An arginine on a helix stands out at this site on the sulfur carrier protein, where everything else comes from strands and loops: a mix of aliphatic side chains, glycines and other charged residues. The binder is a helical minibinder of 93 residues. All structures and changes in binding described here are computed, and none has been measured.

Target sequence: MIQLIVNGEPQFVPSPDSGTDSGTTNDARLNIRQLLEHMGLQGKRIAVERNGEIVPRSQFDQPMLANGDKLEIVVAVGGG

Starting binder: SPYEDLPPIKIREAAQRYFIALLESGTLLEALEKEEYLIIFQRFALFLLQRQIRREKDPEKRAYYEEQYDRVVSGEITPEEAIELVKELAAAQ

Structure prediction before any mutation:
């Protein structure tokens, strides 16, 4: 479990330990894509800020989230 | 006014400074080619519009900003138009 602050609210998210048996450690940090799946936001057009910085979409699969990270998740307006 | 009853839009000061710096260096349009940056920039534009609508005393100017607000929400605004709008709103400070 790690604690994140998402849109100003505490979130406790399980550490990932599945789907990576063949090449990664079970201690890998949560990535943003996994967080979005946990929140049911997979498939929506989303922007993420982490600790005040915009996270490029190319980094969503990097295992970067740490206990106490502050995230802002913004869903696109309109048709984009 | 229906626009004055909307919940306040929040945007982190660091995001605001980031986009203003890009605007000043002339690299903002390139940055907005990435969807995640455009999404947050459009939220910044709405933040500025909401603030301007609330303080604008000229009814014709207020109606103009309300129309721009609707264009951003509906997705009718291009990145180039959104940049010009933010330039206008920043200069009004």
């Amino acid at each position: 479990m790690i604690q994140l602050i998402v849109n100003g609210e505490p979130q406790f998210v399980p550490s990932p330990d599945s789907g990576t048996d063949s090449g990664t450690t079970n201690d890998a940090r949560l990535n943003i894509r996994q967080l979005l799946e946990h929140m049911g936001l997979q498939g929506k057009r989303i922007a993420v800020e982490r600790n005040g910085e915009i996270v490029p979409r190319s980094q969503f699969d990097q295992p970067m989230l740490a206990n106490g990270d502050k995230l802002e998740i913004v869903v696109a307006v309109g048709g984009g | 006014s229906p626009y004055e009853d909307l919940p306040p839009i929040k945007i982190r000061e660091a995001a605001q400074r980031y986009f203003i710096a890009l605007l000043e260096s002339g690299t903002l349009l390139e940055a907005l080619e990435k969807e995640e940056y455009l999404i947050i920039f459009q939220r910044f534009a709405l933040f500025l519009l909401q603030r301007q609508i609330r303080r604008e005393k000229d009814p014709e100017k207020r109606a103009y900003y309300e129309e721009q607000y609707d264009r951003v929400v509906s997705g009718e605004i291009t990145p180039e138009e959104a940049i010009e709008l933010v330039k206008e709103l920043a200069a009004a400070q």

Consider E36A. On helix 3, binder E36 lies against target A47 and I54, and holds target R57 by a salt bridge and a hydrogen bond to its backbone. Relative to the start, predicted affinity is lowered. The variant cannot be placed reliably on the target, but alanine presumably lacks the reach and charge to engage that arginine.

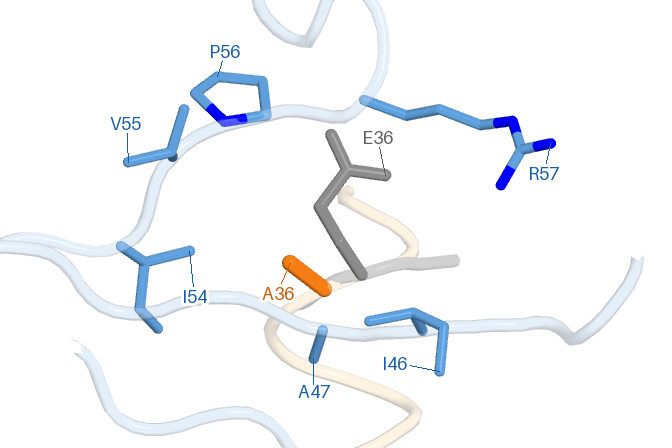
E36A near target A47, I54 and R57, with the old side chain gray, the new one orange and target residues blue. Throughout, dashed lines are the polar contacts of just the one model drawn; the text counts only contacts that most of the models share.

R12F replaces a binder loop arginine that forms salt bridges with target E49 and E72. Predicted binding after this mutation is weaker. No dependable pose emerges, though a bulky nonpolar ring seems a poor partner for these carboxylates.

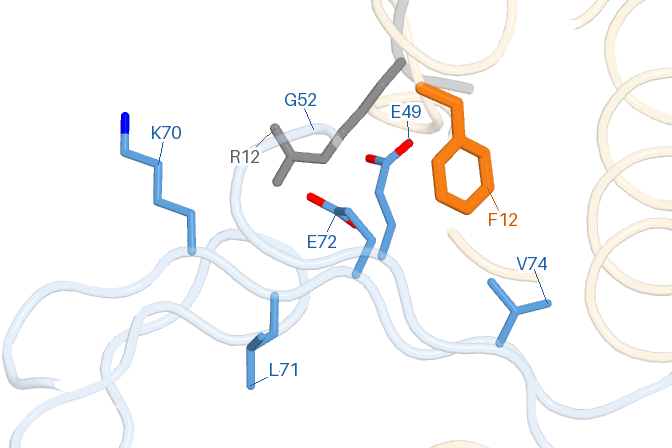
R12F beside target E49 and E72.

E35Q removes the charge from binder E35, which pairs with target R45 and R57. The prediction: a far worse binder. Its binding geometry is uncertain, but glutamine is about the size of glutamate, so the lost charge is the likely cause.

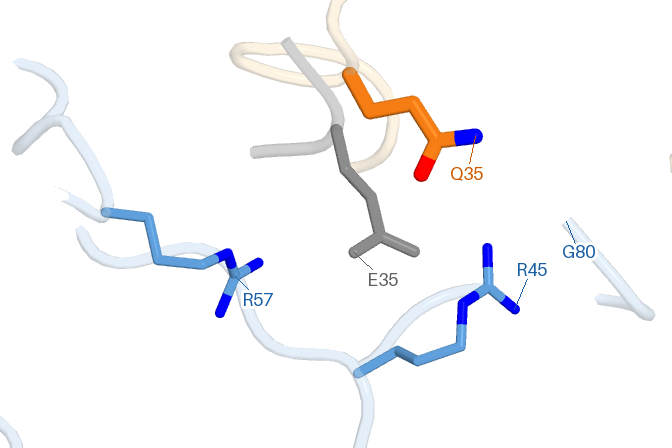
E35Q laid onto the earlier design's pose, near target R45 and R57.

Consider R12S, again at the arginine that pairs with target E49 and E72. Predicted affinity is greatly raised, and this variant becomes the running best. Binder S12 hydrogen-bonds to target E49. A short polar group probably fits here more easily than a long side chain, even one of complementary charge.

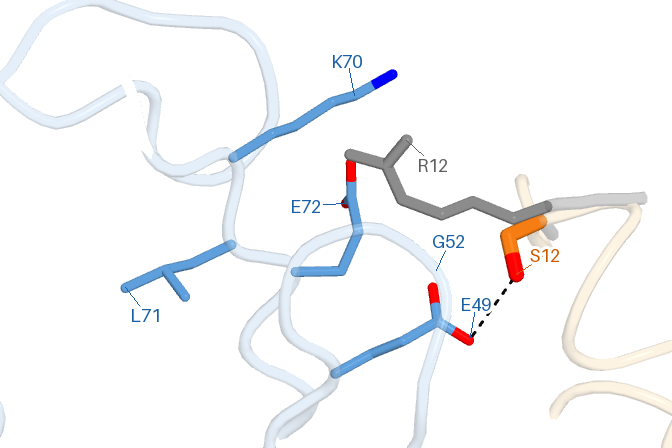
R12S with target E49, G52 and E72.

A15S adds a hydroxyl on helix 1, where the alanine only grazes target E49. Modelled binding is stronger, and the mutation is kept. Binder S15 now hydrogen-bonds to that glutamate, which plausibly outweighs the loss of contact between binder I39 and target R45.

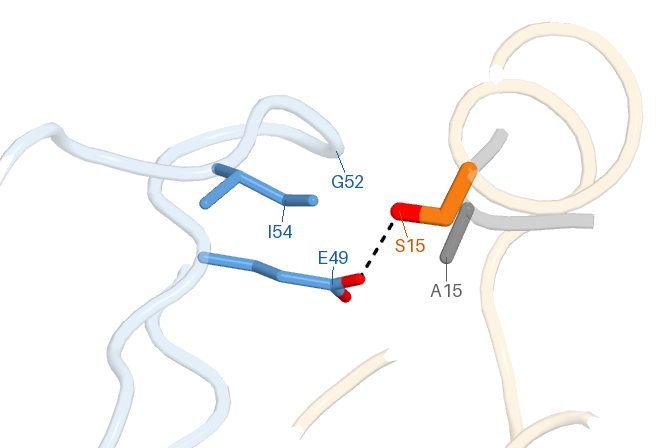
A15S near target E49, G52 and I54.

E36Q puts an amide in place of the carboxylate. In the running best, binder E36 touches target A47, P56 and R57, with its salt bridge and backbone hydrogen bond to R57 in place. The computed result: a far worse binder. Q36 retains only the contact with target A47, and binder F19 leaves target I54. Similar shape apparently cannot substitute for the acid.

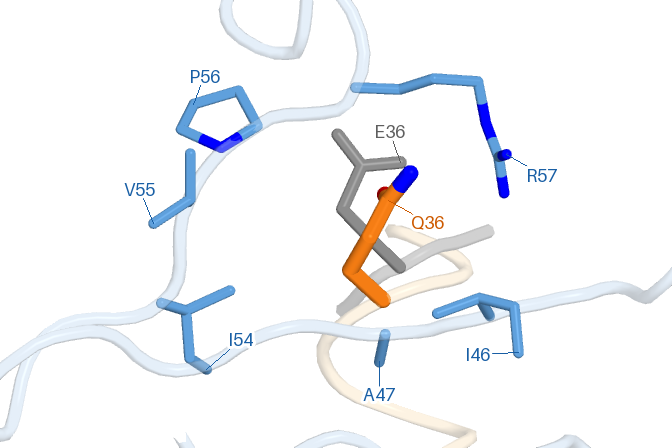
E36Q with target A47, P56 and R57.

Consider Y18R, at a helix 1 tyrosine resting on target I54. Relative to the running best, predicted affinity is raised, and R18 is carried forward. The arginine still lies on target I54 and adds a hydrogen bond to the backbone of target G52. That bond may be what pays for the packing lost elsewhere, between binder F19 and target I54 and between binder E36 and target A47 and R57.

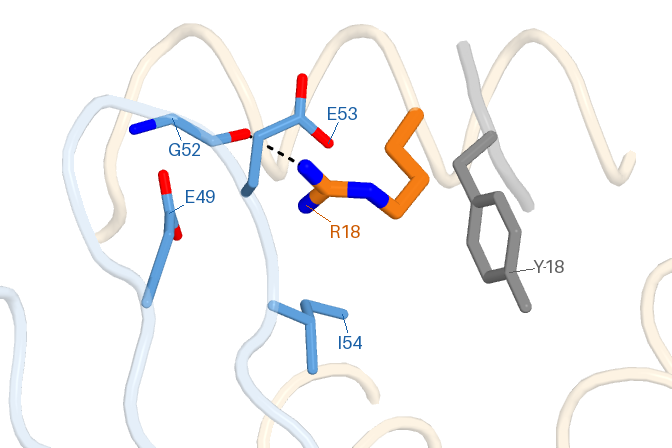
Y18R beside target G52 and I54.

R18E reverses the charge of the residue that now touches target G52 and I54. Binding is predicted to be much weaker. Binder E18 loses the hydrogen bond and hardly reaches target I54, although binder I40 gains contact with target E49. Glutamate cannot donate to a backbone carbonyl, and nearby target E49 and E53 may repel it.

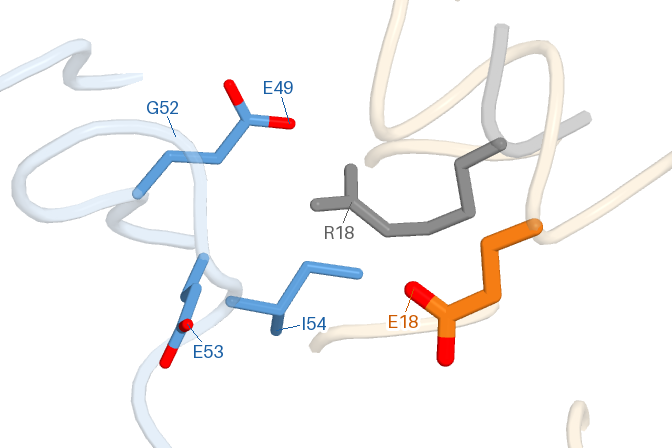
R18E among target E49, G52, E53 and I54.

E88A trims a helix 5 glutamate that has no lasting contact with the target. The prediction: essentially no change in binding. Alanine makes no steady contact either, as expected away from the interface, and the running best keeps E88.

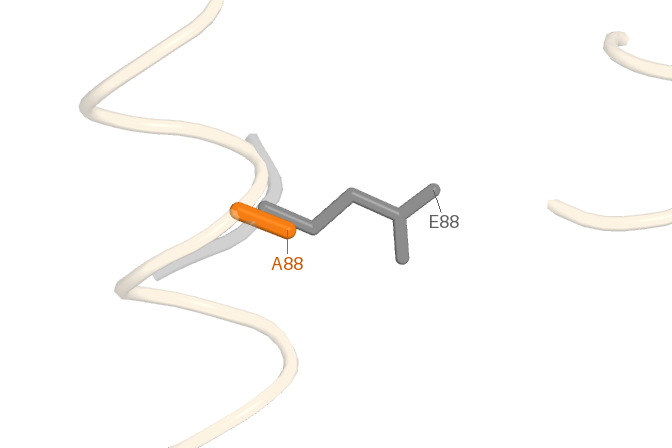
E88A, with no target residue close enough to be drawn.

Consider S15H, at a serine hydrogen-bonded to target E49. Computed affinity is sharply lowered. Histidine keeps that bond and touches target E72, while binder R18 pairs with target E49, binder E36 meets target A47 and binder L46 meets target V77. However, binder S12 loses its bond to target E49, and binder A14 and R18 let go of target G52. The larger ring seems to disrupt an arrangement worth more than the new contacts.

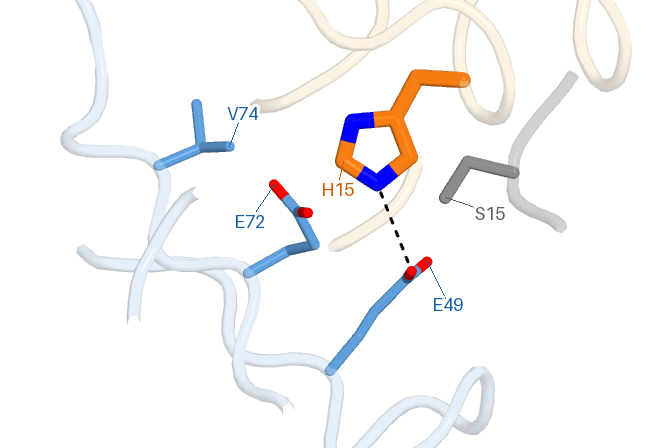
S15H near target E49, E72 and V74.

E36I places a branched hydrocarbon where the glutamate now touches target I54 and hydrogen-bonds to the backbone of target R57. Expected binding is much weaker. The complex has no trustworthy pose, but isoleucine cannot make that hydrogen bond, which may account for the loss.

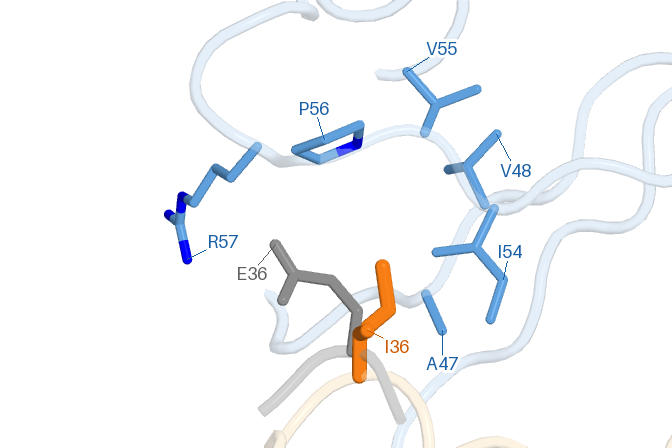
E36I with target I54, P56 and R57.

V73L enlarges a helix 4 residue whose backbone hydrogen-bonds to the backbone of target G78. The modelled result: about the same binding. The bond persists with leucine, as is reasonable for a main-chain interaction, and the running best retains valine.

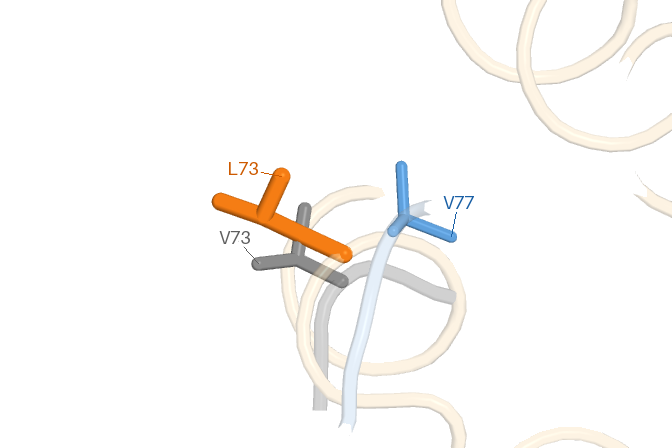
V73L beside target V77.

Consider S12M, at the loop serine bonded to target E49. Against the running best, predicted affinity is greatly lowered. Methionine finds no stable contact, and a new salt bridge from binder R18 to target E49 does not compensate. Together with arginine and phenylalanine, it suggests that this position suits a small polar side chain.

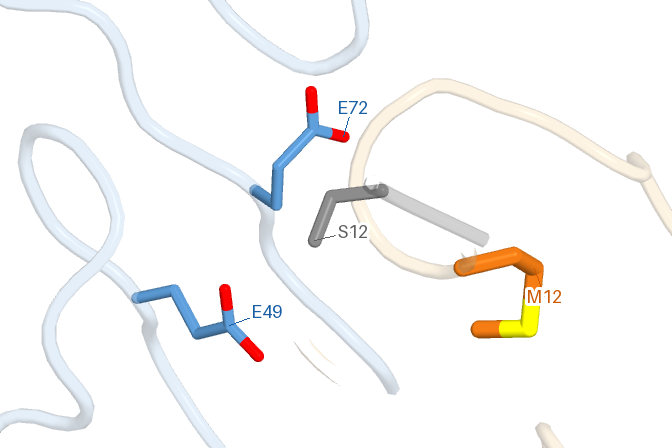
S12M near target E49 and E72.

E36Y swaps an aromatic ring for the glutamate that meets target I54 and the backbone of target R57. Computed binding after the swap is much weaker. Tyrosine lies against target I54 and P56, and binder R18 pairs with target E49, but the backbone hydrogen bond is gone. Added packing appears to be a poor exchange for the carboxylate.

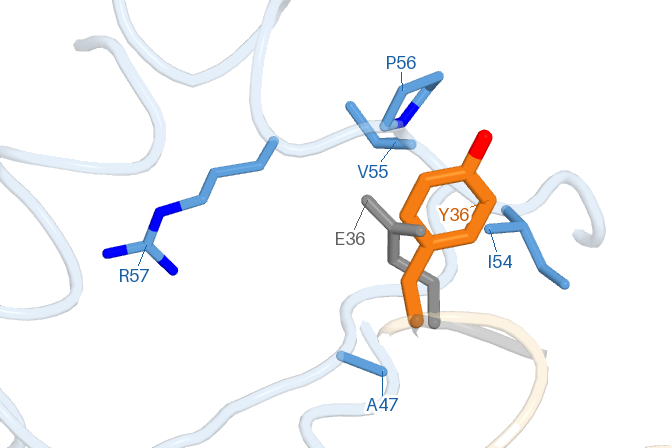
E36Y with target I54, P56 and R57.

L46Q makes a helix 3 residue polar where it only brushes target V77. The prediction: no appreciable change in binding. Glutamine sits just as lightly against that valine, so little is probably at stake, and the mutation is not carried forward.

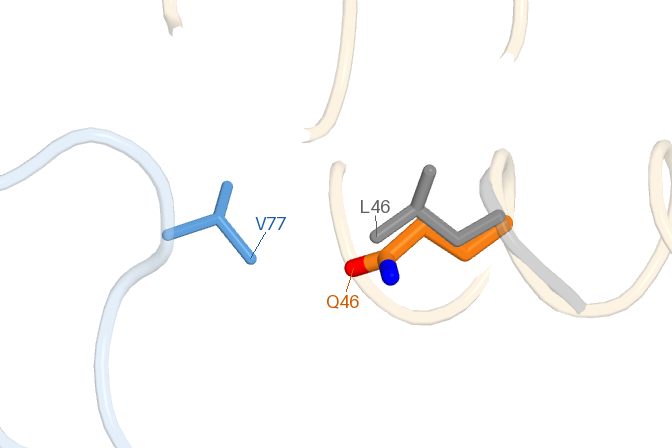
L46Q beside target V77.

Consider I39L. Binder I39 nestles among target R45, I46, A47, V74 and A76. Modelled affinity is lowered relative to the running best. Leucine loses target V74 while keeping the other neighbors. Since the side chains are isomers, the position of the branch likely decides how well this surface is filled.

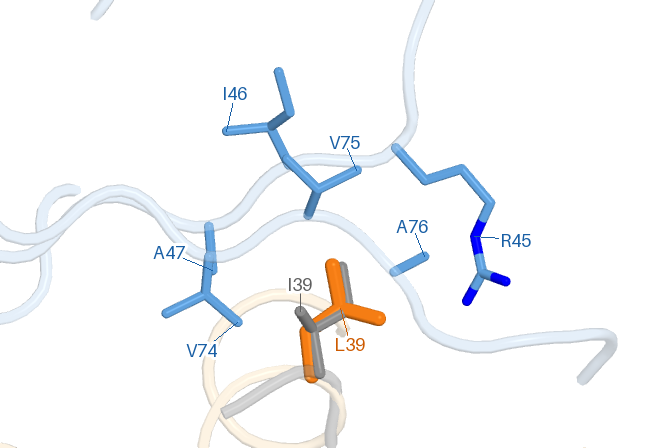
I39L among target R45, I46, A47, V74 and A76.

Y37V shortens a helix 3 tyrosine that leans on target I54. Predicted binding is much weaker. With no reliable pose, the new contacts are unknown, but valine may be too short to cover that isoleucine, and it is also less favorable in a helix.

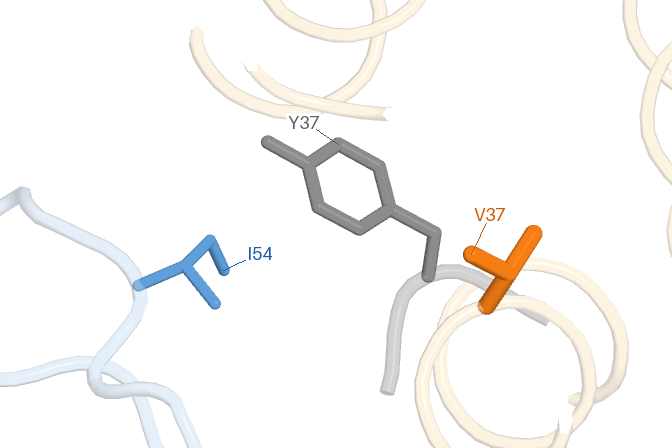
Y37V next to target I54.

E36K reverses the charge at the glutamate that contacts target I54 and the backbone of target R57. The computed outcome: a far worse binder. Its placement is unresolved. Lysine cannot accept a hydrogen bond as the carboxylate does, and it would plausibly be repelled by the target arginine.

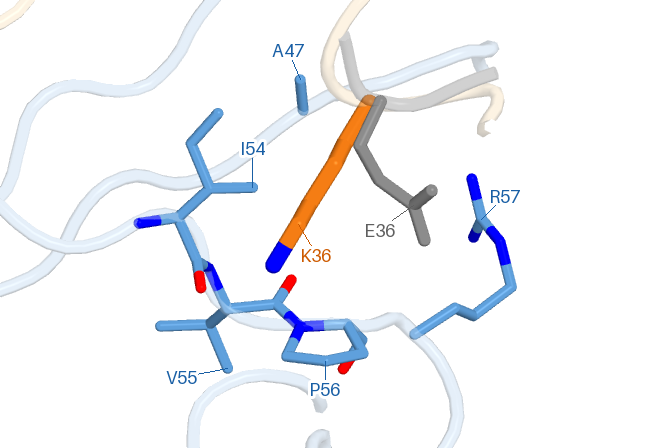
E36K laid onto the earlier design's pose, near target I54 and R57.

Consider R43M, at a helix 3 arginine lying across target V74. Predicted affinity is neither clearly raised nor lowered, and the running best keeps R43. Methionine covers the same valine, suggesting that the arginine contributes mainly through its hydrocarbon stem.

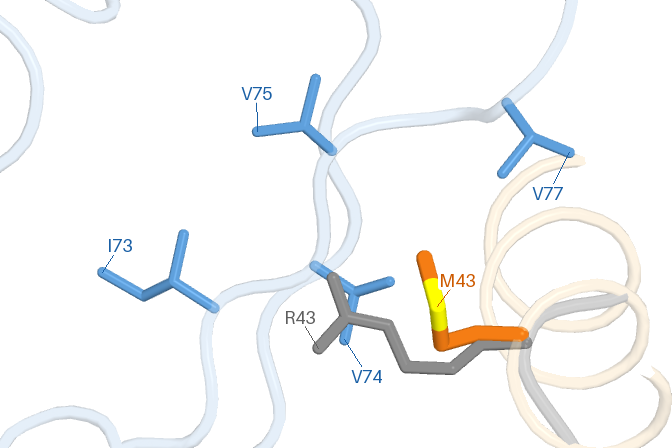
R43M near target V74 and V77.

The best design overall carries R12S, A15S and Y18R, and it is predicted to bind far better than the start, with a confidently modelled interface.

Final binder: SPYEDLPPIKISEASQRRFIALLESGTLLEALEKEEYLIIFQRFALFLLQRQIRREKDPEKRAYYEEQYDRVVSGEITPEEAIELVKELAAAQ

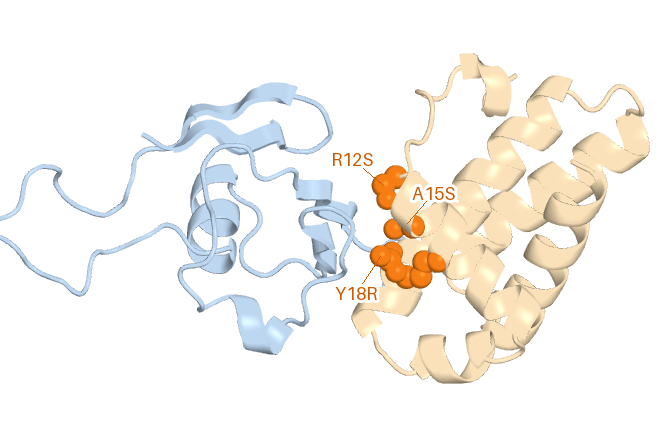
The final complex, with the target pale blue, the binder pale orange and the side chains that differ from the start as orange spheres.

The predictions favor a binder that lays a helix across the target's aliphatic surface and presents acids to the neighboring arginines. Binder position 35 wants glutamate, paired with target R45. Position 36 wants glutamate too, against target I54 and the backbone of target R57, where small, amide, branched, aromatic and basic replacements all fare worse. Isoleucine is preferred to leucine at binder position 39, where it spans from target R45 to V74 and A76, and tyrosine is preferred to valine at position 37, over target I54. Binder I40 and Q42 extend this packing, though neither is varied here.

Around target E49 and G52, the predictions favor well-placed hydrogen-bond donors: serines at binder positions 12 and 15 for the glutamate, and arginine at 18 to lie along target I54 and reach the glycine's backbone. Binder positions 43, 46, 73 and 88 each tolerate the substitution tried. The changes to avoid are bulk at 12 or 15, an acid at 18, and loss of the carboxylate at 35 or 36, even when the modelled complex gains other contacts in return.